Designing a small helical binder against a bacterial aminotransferase-fold enzyme

The target is an aminotransferase class III-fold enzyme from bacteria, a family that uses pyridoxal phosphate as its cofactor. The sequence modelled here may be a single domain of the full protein. The binder is a minibinder of 92 residues, built from short helices.

The site on the target combines three kinds of surface. One is a helix carrying V24, D27, E28, L30, V31, S34 and E35, which offers greasy patches edged with negative charge. The second is a group of strands with E55, R57, G58, S59, F62, T88, I92 and R94, where two arginines lie near an exposed phenylalanine. The third is a set of loops containing G60, H89, S96, P97, P98 and L99.

Every pose and ranking below is computed by a structure prediction model that scores the interface, and no experiment has tested any of them.

Target sequence: PGTHGSTFGGNPLAIAISTAALDVLKDEQLVERSERLGSFLLKALLQLKHPSIKEIRGSGLFIGIELNTDAAPFVDQLIQRGILCKDTHRTIIRLSPPLVIDKEEINQIVAAFQDVFKN

Starting binder sequence: ESLASFLVETMGIPPENMLELIKLIKKKAKKEGKEEAEDIAEDVIDAGEDDPRQILIIAVLIIKKMAKSKEEAEKYIKEIEKDYRKYLKKVQ

Here is the predicted structure of the unmutated complex.
């Protein structure tokens, strides 16, 4: 019982994993959740009006805020307000909230950005 | 599908191999003239994202952003999967 001949050579398993992972991900509600909540967050951040902001872009909950200046001072202020983010390439604020985030937490992120990016 | 999810979750593909998926997406976005998608892909690579589920979700969403239709997104996915499969054979 249970003696399936599941033998294989080399690393076809790693190839099957990567290929099938994209197929599985298309069927999971996590993609829909990230897209829905990320769009909500991105739309709110796009309302920011600050001369230091060059571009805001993102896909799902993975969002970048590119500045005309060093991002570190802004990141420091956001971290002081409890927002997990970091600077990359000197001028970009990287914001990637966890997949389990809810809208109340997103609103807190937006409020922190509004406070930090006040003129 | 379920077997694939099980294998992804239990086999522990190194983050650098998962990020190659994003690098291939960046290359495709550049070839197709999709500047925003290319920039987002670069941001992901630079951030060094190491959560396999996040990388896969981001990959799908970047491809959807590049595509003008669901059919075009599926075409991009197949092309990128083919190149990723070749990459994984080389590093294994």
């Amino acid at each position: 019982p249970g003696t399936h001949g599941s033998t294989f050579g080399g690393n076809p398993l790693a190839i099957a994993i990567s290929t099938a992972a994209l197929d599985v991900l298309k069927d999971e509600q996590l993609v829909e959740r990230s897209e829905r909540l990320g769009s909500f967050l991105l739309k709110a951040l796009l309302q920011l009006k600050h001369p230091s902001i060059k571009e805001i872009r993102g896909s799902g909950l993975f969002i970048g805020i590119e500045l005309n200046t060093d991002a570190a001072p802004f990141v420091d202020q956001l971290i002081q307000r409890g927002i997990l983010c970091k600077d990359t390439h000197r001028t970009i604020i990287r914001l990637s909230p966890p997949l389990v985030i809810d809208k109340e937490e997103i609103n807190q992120i937006v409020a922190a950005f509004q406070d930090v990016f006040k003129n | 599908e379920s077997l694939a999810s099980f294998l992804v979750e239990t086999m522990g593909i190194p983050p650098e191999n998962m990020l190659e998926l994003i690098k291939l997406i960046k290359k495709k976005a550049k070839k197709e003239g999709k500047e925003e998608a290319e920039d987002i892909a670069e941001d992901v690579i630079d951030a060094g994202e190491d959560d396999p589920r996040q990388i896969l979700i981001i990959a799908v969403l970047i491809i959807k952003k590049m595509a003008k239709s669901k059919e075009e997104a599926e075409k991009y996915i197949k092309e990128i999967e083919k190149d990723y499969r070749k990459y994984l054979k080389k590093v294994q």

The model does not settle on a believable placement for the starting binder, so its contacts cannot be read at the outset.

The first variant is K65V, on the binder's fourth helix. It swaps a long, positively charged side chain for a short, greasy one. What K65 touches is unknown, because the starting pose is unreliable. The variant ranks lower, and K65 stays. V65 has no trustworthy placement either, so the contacts offer no explanation.

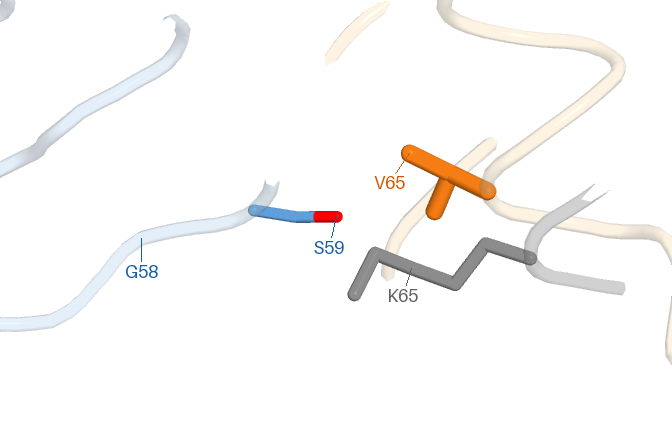
Close-up of K65V, with the old side chain in gray, the new one in orange and the target's G58 and S59 in blue. Only one of the repeated predictions is pictured each time, with dashes for its possible hydrogen bonds; some don't hold up in repeat predictions, and the text doesn't count them.

Next comes K89R, near the end of the binder's fifth helix. Both side chains are long and positively charged, and again no contact can be assigned to the original. The variant ranks level with the running best, and K89 is kept. The replacement preserves the charge, which may be why so little changes, though without a dependable pose that is a guess.

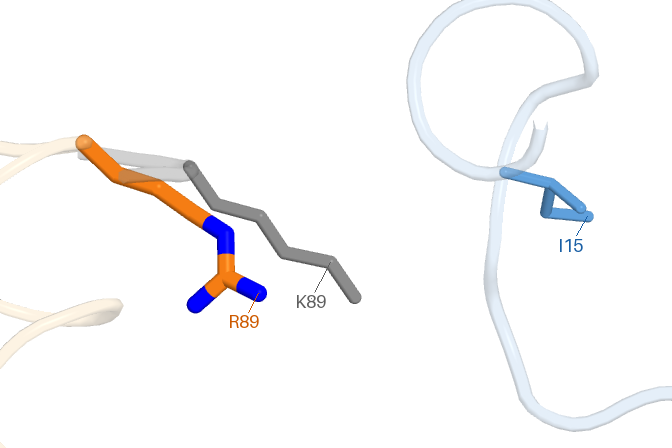
Close-up of K89R, with the target's I15 drawn.

The next variant carries two replacements, A47E at the end of the third helix and Q54R near the start of the fourth. One adds a negative charge, the other a positive one. Neither original residue has a readable contact. The pair ranks higher and becomes the running best. In the new pose, E47 lies against the target's T88 and R94 and forms a salt bridge with R94, while the side chain of R54 hydrogen-bonds to the backbone of P97. Opposite charges meeting at R94 probably help, but the two replacements arrive together and the gain cannot be divided between them here.

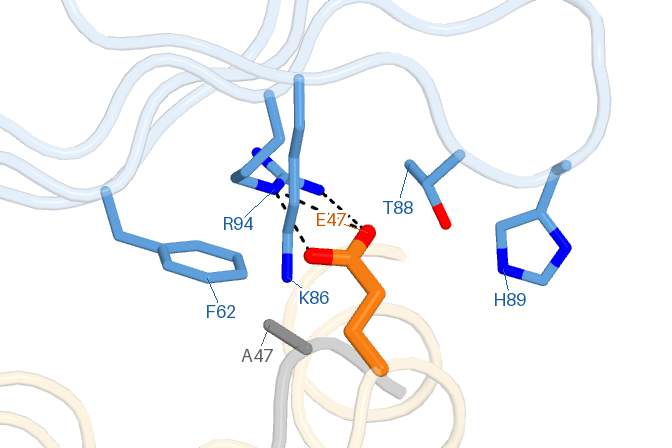
Close-up of A47E, with the target's F62, K86, T88, H89 and R94 drawn.

K65L returns to a position already seen, now with a pose to read. In the running best, the side chain of K65 hydrogen-bonds to the backbone of the target's G58. The variant ranks much lower, its placement is no longer reliable, and K65 stays. Leucine has no polar group to make that hydrogen bond, a likely reason that would also suit the earlier valine.

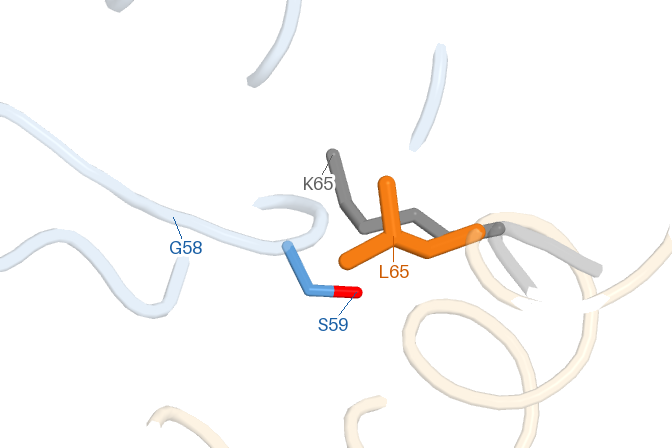
Close-up of K65L, laid onto the earlier design's pose, with the target's G58 and S59 drawn.

R85Y, on the fifth helix, trades a charged side chain for an aromatic one. R85 has no lasting contact with the target. The variant ranks about the same as the running best, and R85 is retained. Y85 just grazes the target's N11, and the whole pose shifts. So slight a contact would be expected to add little.

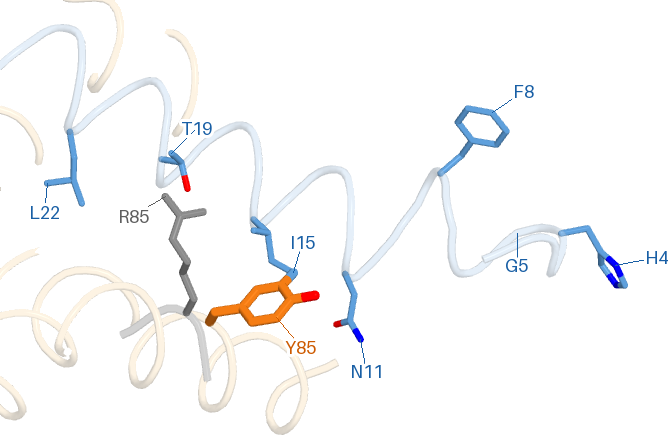
Close-up of R85Y, with the target's H4, G5, F8, N11, I15, T19 and L22 drawn.

D43S is on the third helix. D43 forms salt bridges with the target's R57 and R94 and also rests against F62. The variant ranks much lower, the confident pose disappears, and D43 remains. Serine is small and uncharged, so it cannot pair with the two arginines, which is the probable cause of the fall.

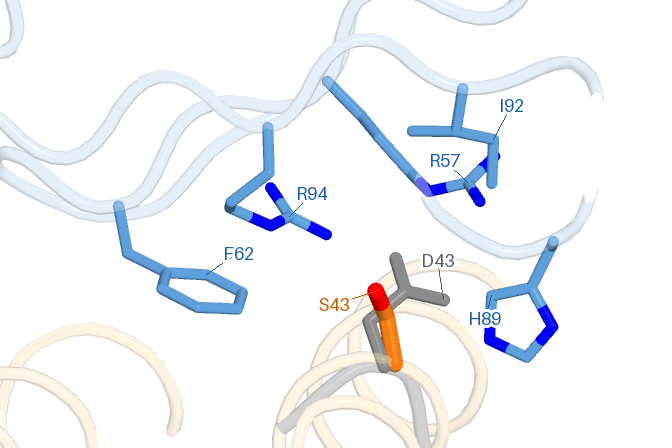
Close-up of D43S, laid onto the earlier design's pose, with the target's R57, F62, H89, I92 and R94 drawn.

E47R reverses the charge at position 47, where the glutamate touches T88 and R94 and holds its salt bridge with R94. This variant also ranks much lower and loses its dependable placement, so E47 stays. A positive side chain here would face the target's own positive R94, and repulsion between them is the likely problem.

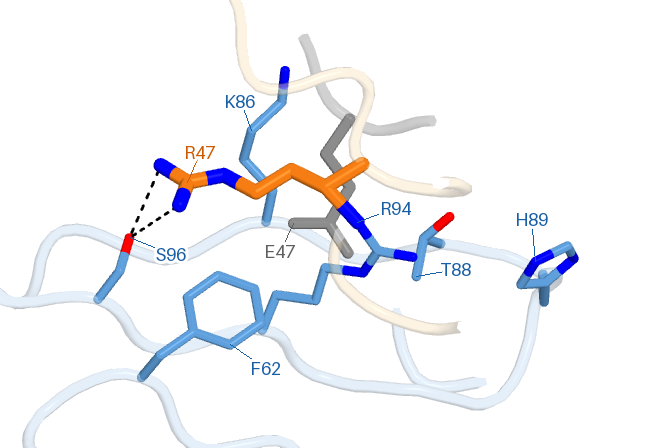
Close-up of E47R, with the target's F62, K86, T88, H89, R94 and S96 drawn.

E36A shortens a residue at the start of the third helix. E36 makes only glancing contact with the target's R57 and G58. The variant ranks much lower, no firm pose survives, and E36 is kept. Alanine removes both the negative charge and most of the side chain, either of which could matter near R57. Still, such light contacts do not account for so large a drop.

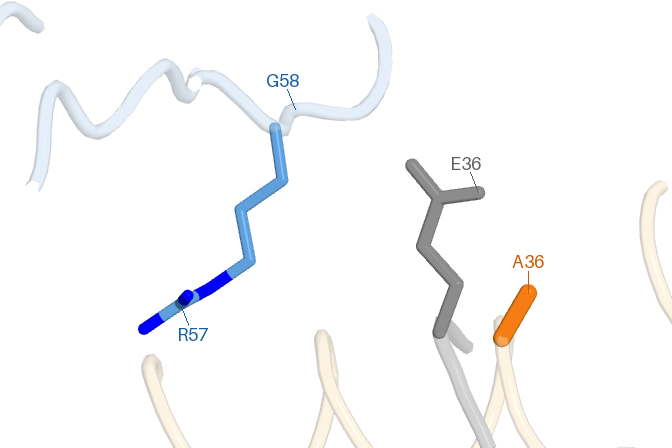
Close-up of E36A, with the target's R57 and G58 drawn.

E47F puts a flat, greasy ring where the glutamate pairs with R94 and touches T88. The variant ranks lower, and E47 holds its place. The pose survives, with F47 lying against F62, K86 and R94. Elsewhere, D46 gains a hydrogen bond to H89 and R54 one to S96, while I40 loses its contact with F62. Phenylalanine finds plenty to touch but cannot form the salt bridge, which probably costs more than the new packing returns.

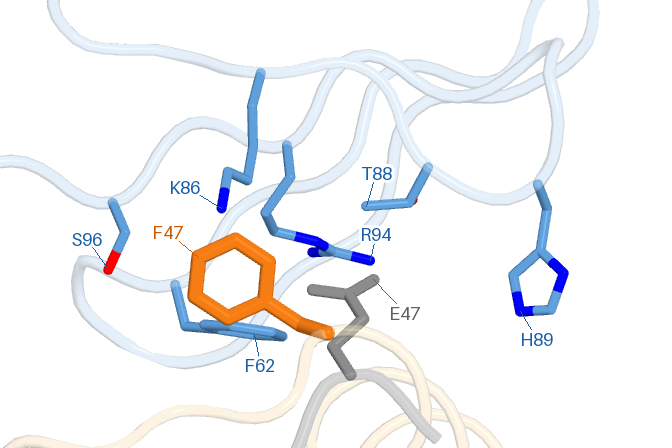
Close-up of E47F, with the target's F62, K86, T88, H89, R94 and S96 drawn.

R54M tests one of the two residues that arrived together. The side chain of R54 hydrogen-bonds to the backbone of the target's P97, and methionine is similarly long but uncharged. The variant ranks lower, and R54 stays. M54 only skims P97. The lost hydrogen bond is the simplest explanation, and it suggests that R54 contributes to the running best.

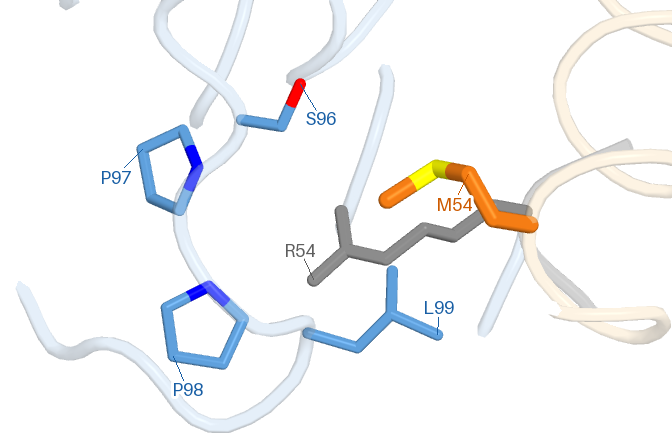
Close-up of R54M, with the target's S96, P97, P98 and L99 drawn.

I40Y, in the third helix, enlarges a greasy residue that sits against the target's G58, S59 and F62. The variant ranks much lower, its pose cannot be trusted, and I40 remains. Tyrosine is bulkier and carries a polar hydroxyl, so it may simply not fit in a space that isoleucine fills.

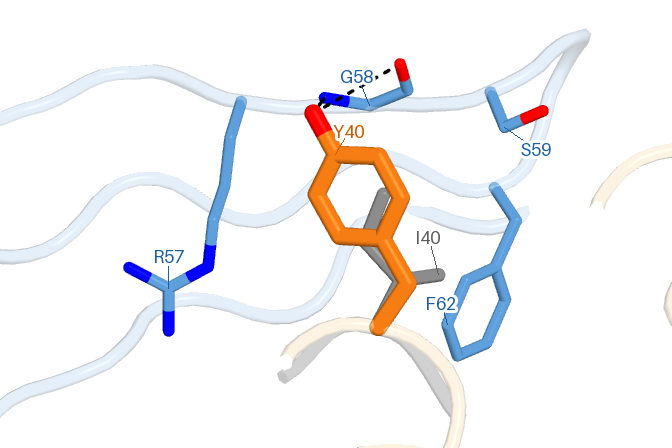
Close-up of I40Y, with the target's R57, G58, S59 and F62 drawn.

E36D keeps the negative charge at position 36 but shortens the side chain by one carbon. E36 still does no more than brush R57 and G58. The variant ranks much lower, again without a reliable placement, and E36 is retained. Since alanine fails here too, charge alone does not seem to be enough, and the length of glutamate may matter. The contacts themselves remain too slight to explain the size of the effect.

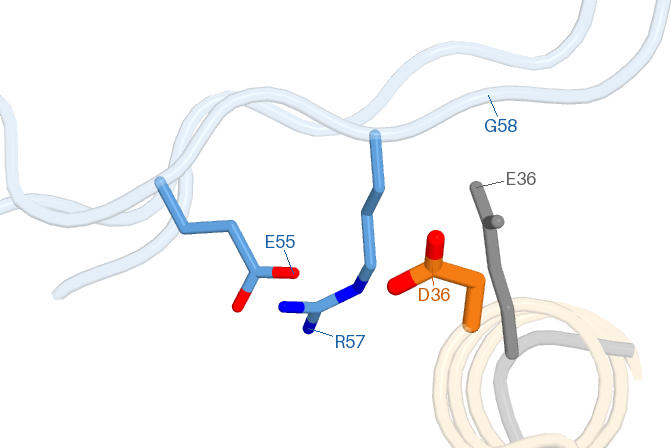
Close-up of E36D, with the target's E55, R57 and G58 drawn.

D46W replaces a small, charged residue on the third helix with the largest aromatic one. D46 lies against the target's H89. The variant ranks lower, and D46 stays. W46 also lies against H89, but the pose moves. With the same neighbor touched before and after, the contacts do not say why the ranking falls.

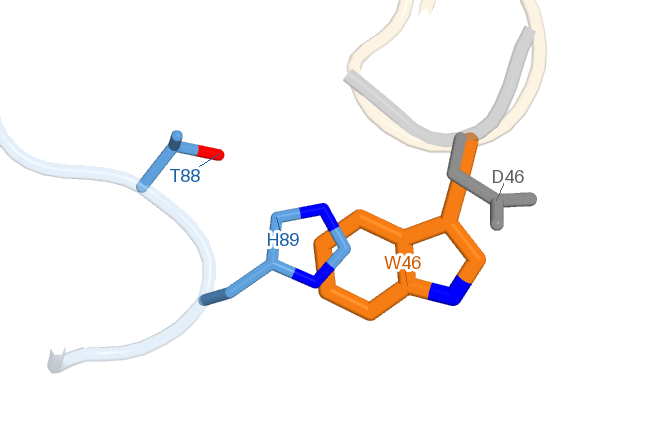
Close-up of D46W, with the old binder laid onto the new pose and the target's T88 and H89 drawn.

R53Q, at the start of the fourth helix, exchanges a charged side chain for a neutral polar one. R53 rests against the target's L99. The variant ranks much higher and becomes the running best. Q53 now hydrogen-bonds to D27 and touches both L30 and L99. The pose shifts as well: E36 settles against R57, L56 reaches D27, and the backbone of I58 hydrogen-bonds to S59. The improvement probably reflects this wider set of contacts rather than Q53 alone.

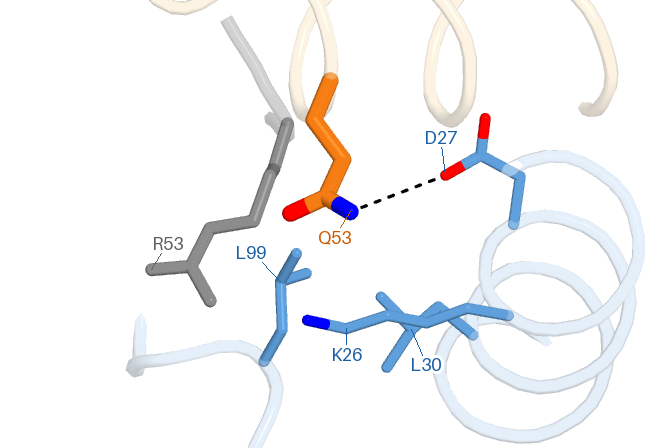
Close-up of R53Q, with the target's K26, D27, L30 and L99 drawn.

I62L, further along the fourth helix, swaps two greasy side chains of equal size but different shape. I62 scarcely meets the target's S59. The variant ranks higher and becomes the running best, with L62 now resting against S59. Leucine branches further from the backbone, which may let it reach the target better.

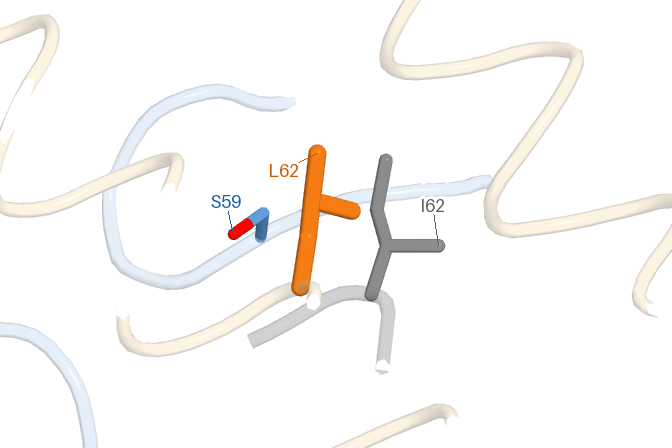
Close-up of I62L, with the target's S59 drawn.

L61P changes the neighboring residue. L61 sits against the target's V31, S34 and E35. The variant ranks lower, and L61 is kept. P61 touches only E35. A4 picks up V31, E47 picks up H89 and the backbone of L62 hydrogen-bonds to S59, but I40 loses F62 and D46 loses H89. Proline tends to disrupt the middle of a helix and is smaller than leucine, so the loss is unsurprising.

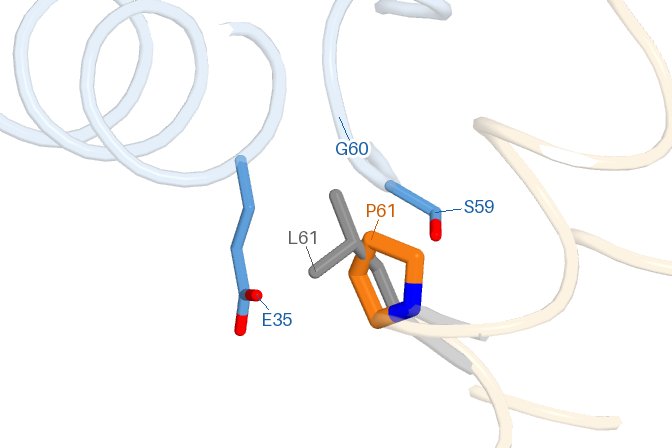
Close-up of L61P, with the old binder laid onto the new pose and the target's E35, S59 and G60 drawn.

Another variant combines A4L, on the first helix, with I58L, on the fourth. A4 lightly touches V24, E28 and V31, while I58 lies against F62 and hydrogen-bonds to S59 through its backbone. Together they rank about the same as the running best, so A4 and I58 remain. L4 packs against D27 and E28, L58 against S59 and F62, and I40 gains S59. The backbone hydrogen bond at position 58 no longer appears, which may offset the added packing, but the pair cannot be separated.

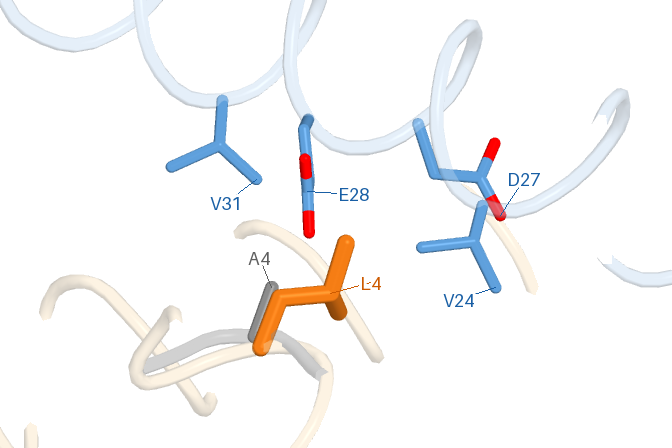
Close-up of A4L, with the target's V24, D27, E28 and V31 drawn.

The overall best is therefore the variant that added I62L, carrying E47, Q53, R54 and L62. It ranks far above the starting design, and its predicted pose is confident.

Final binder sequence: ESLASFLVETMGIPPENMLELIKLIKKKAKKEGKEEAEDIAEDVIDEGEDDPQRILIIAVLLIKKMAKSKEEAEKYIKEIEKDYRKYLKKVQ

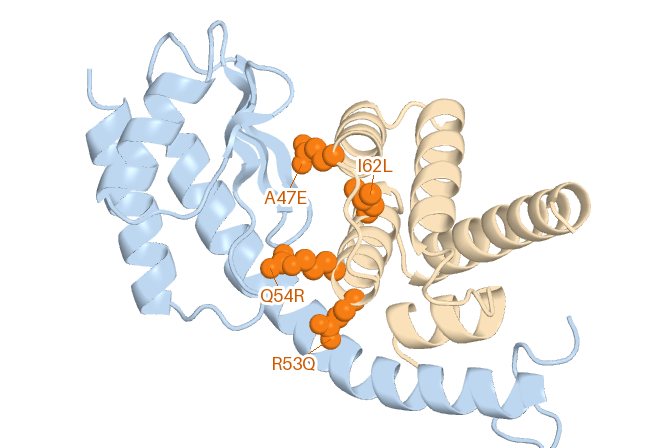
The whole final complex, with the target in pale blue, the binder in pale orange and the side chains that differ from the start shown as orange spheres.

For this target, the predictions favor a binder whose third helix presents acids to the two arginines. D43 pairs with both R57 and R94, and E47 pairs with R94; serine at 43, and arginine or phenylalanine at 47, all rank lower. Position 36 favors a full-length glutamate near R57, for reasons only partly visible. Between these acids, I40 covers F62 and its surroundings, where tyrosine is predicted to be too much.

The fourth helix favors a different mix. Q53 suits the edge between D27, L30 and L99, and R54 reaches the backbone of P97. Greasy residues at 56, 57, 58, 61 and 62 then cover the target's helix and the area around S59 and F62, with leucine preferred at 61 over proline and at 62 over isoleucine. K64 pairs with E35, though no variant tests it. Lysine at 65 outranks both valine and leucine, although its hydrogen bond to G58 is not among the final contacts.

What to avoid is positive charge facing R94, loss of the acids near R57 and R94, proline within the fourth helix, and large aromatics at 40, 46 or 47. One feature deserves a look: D39 touches R57 but also sits close to the target's E55, a like charge that no variant addresses.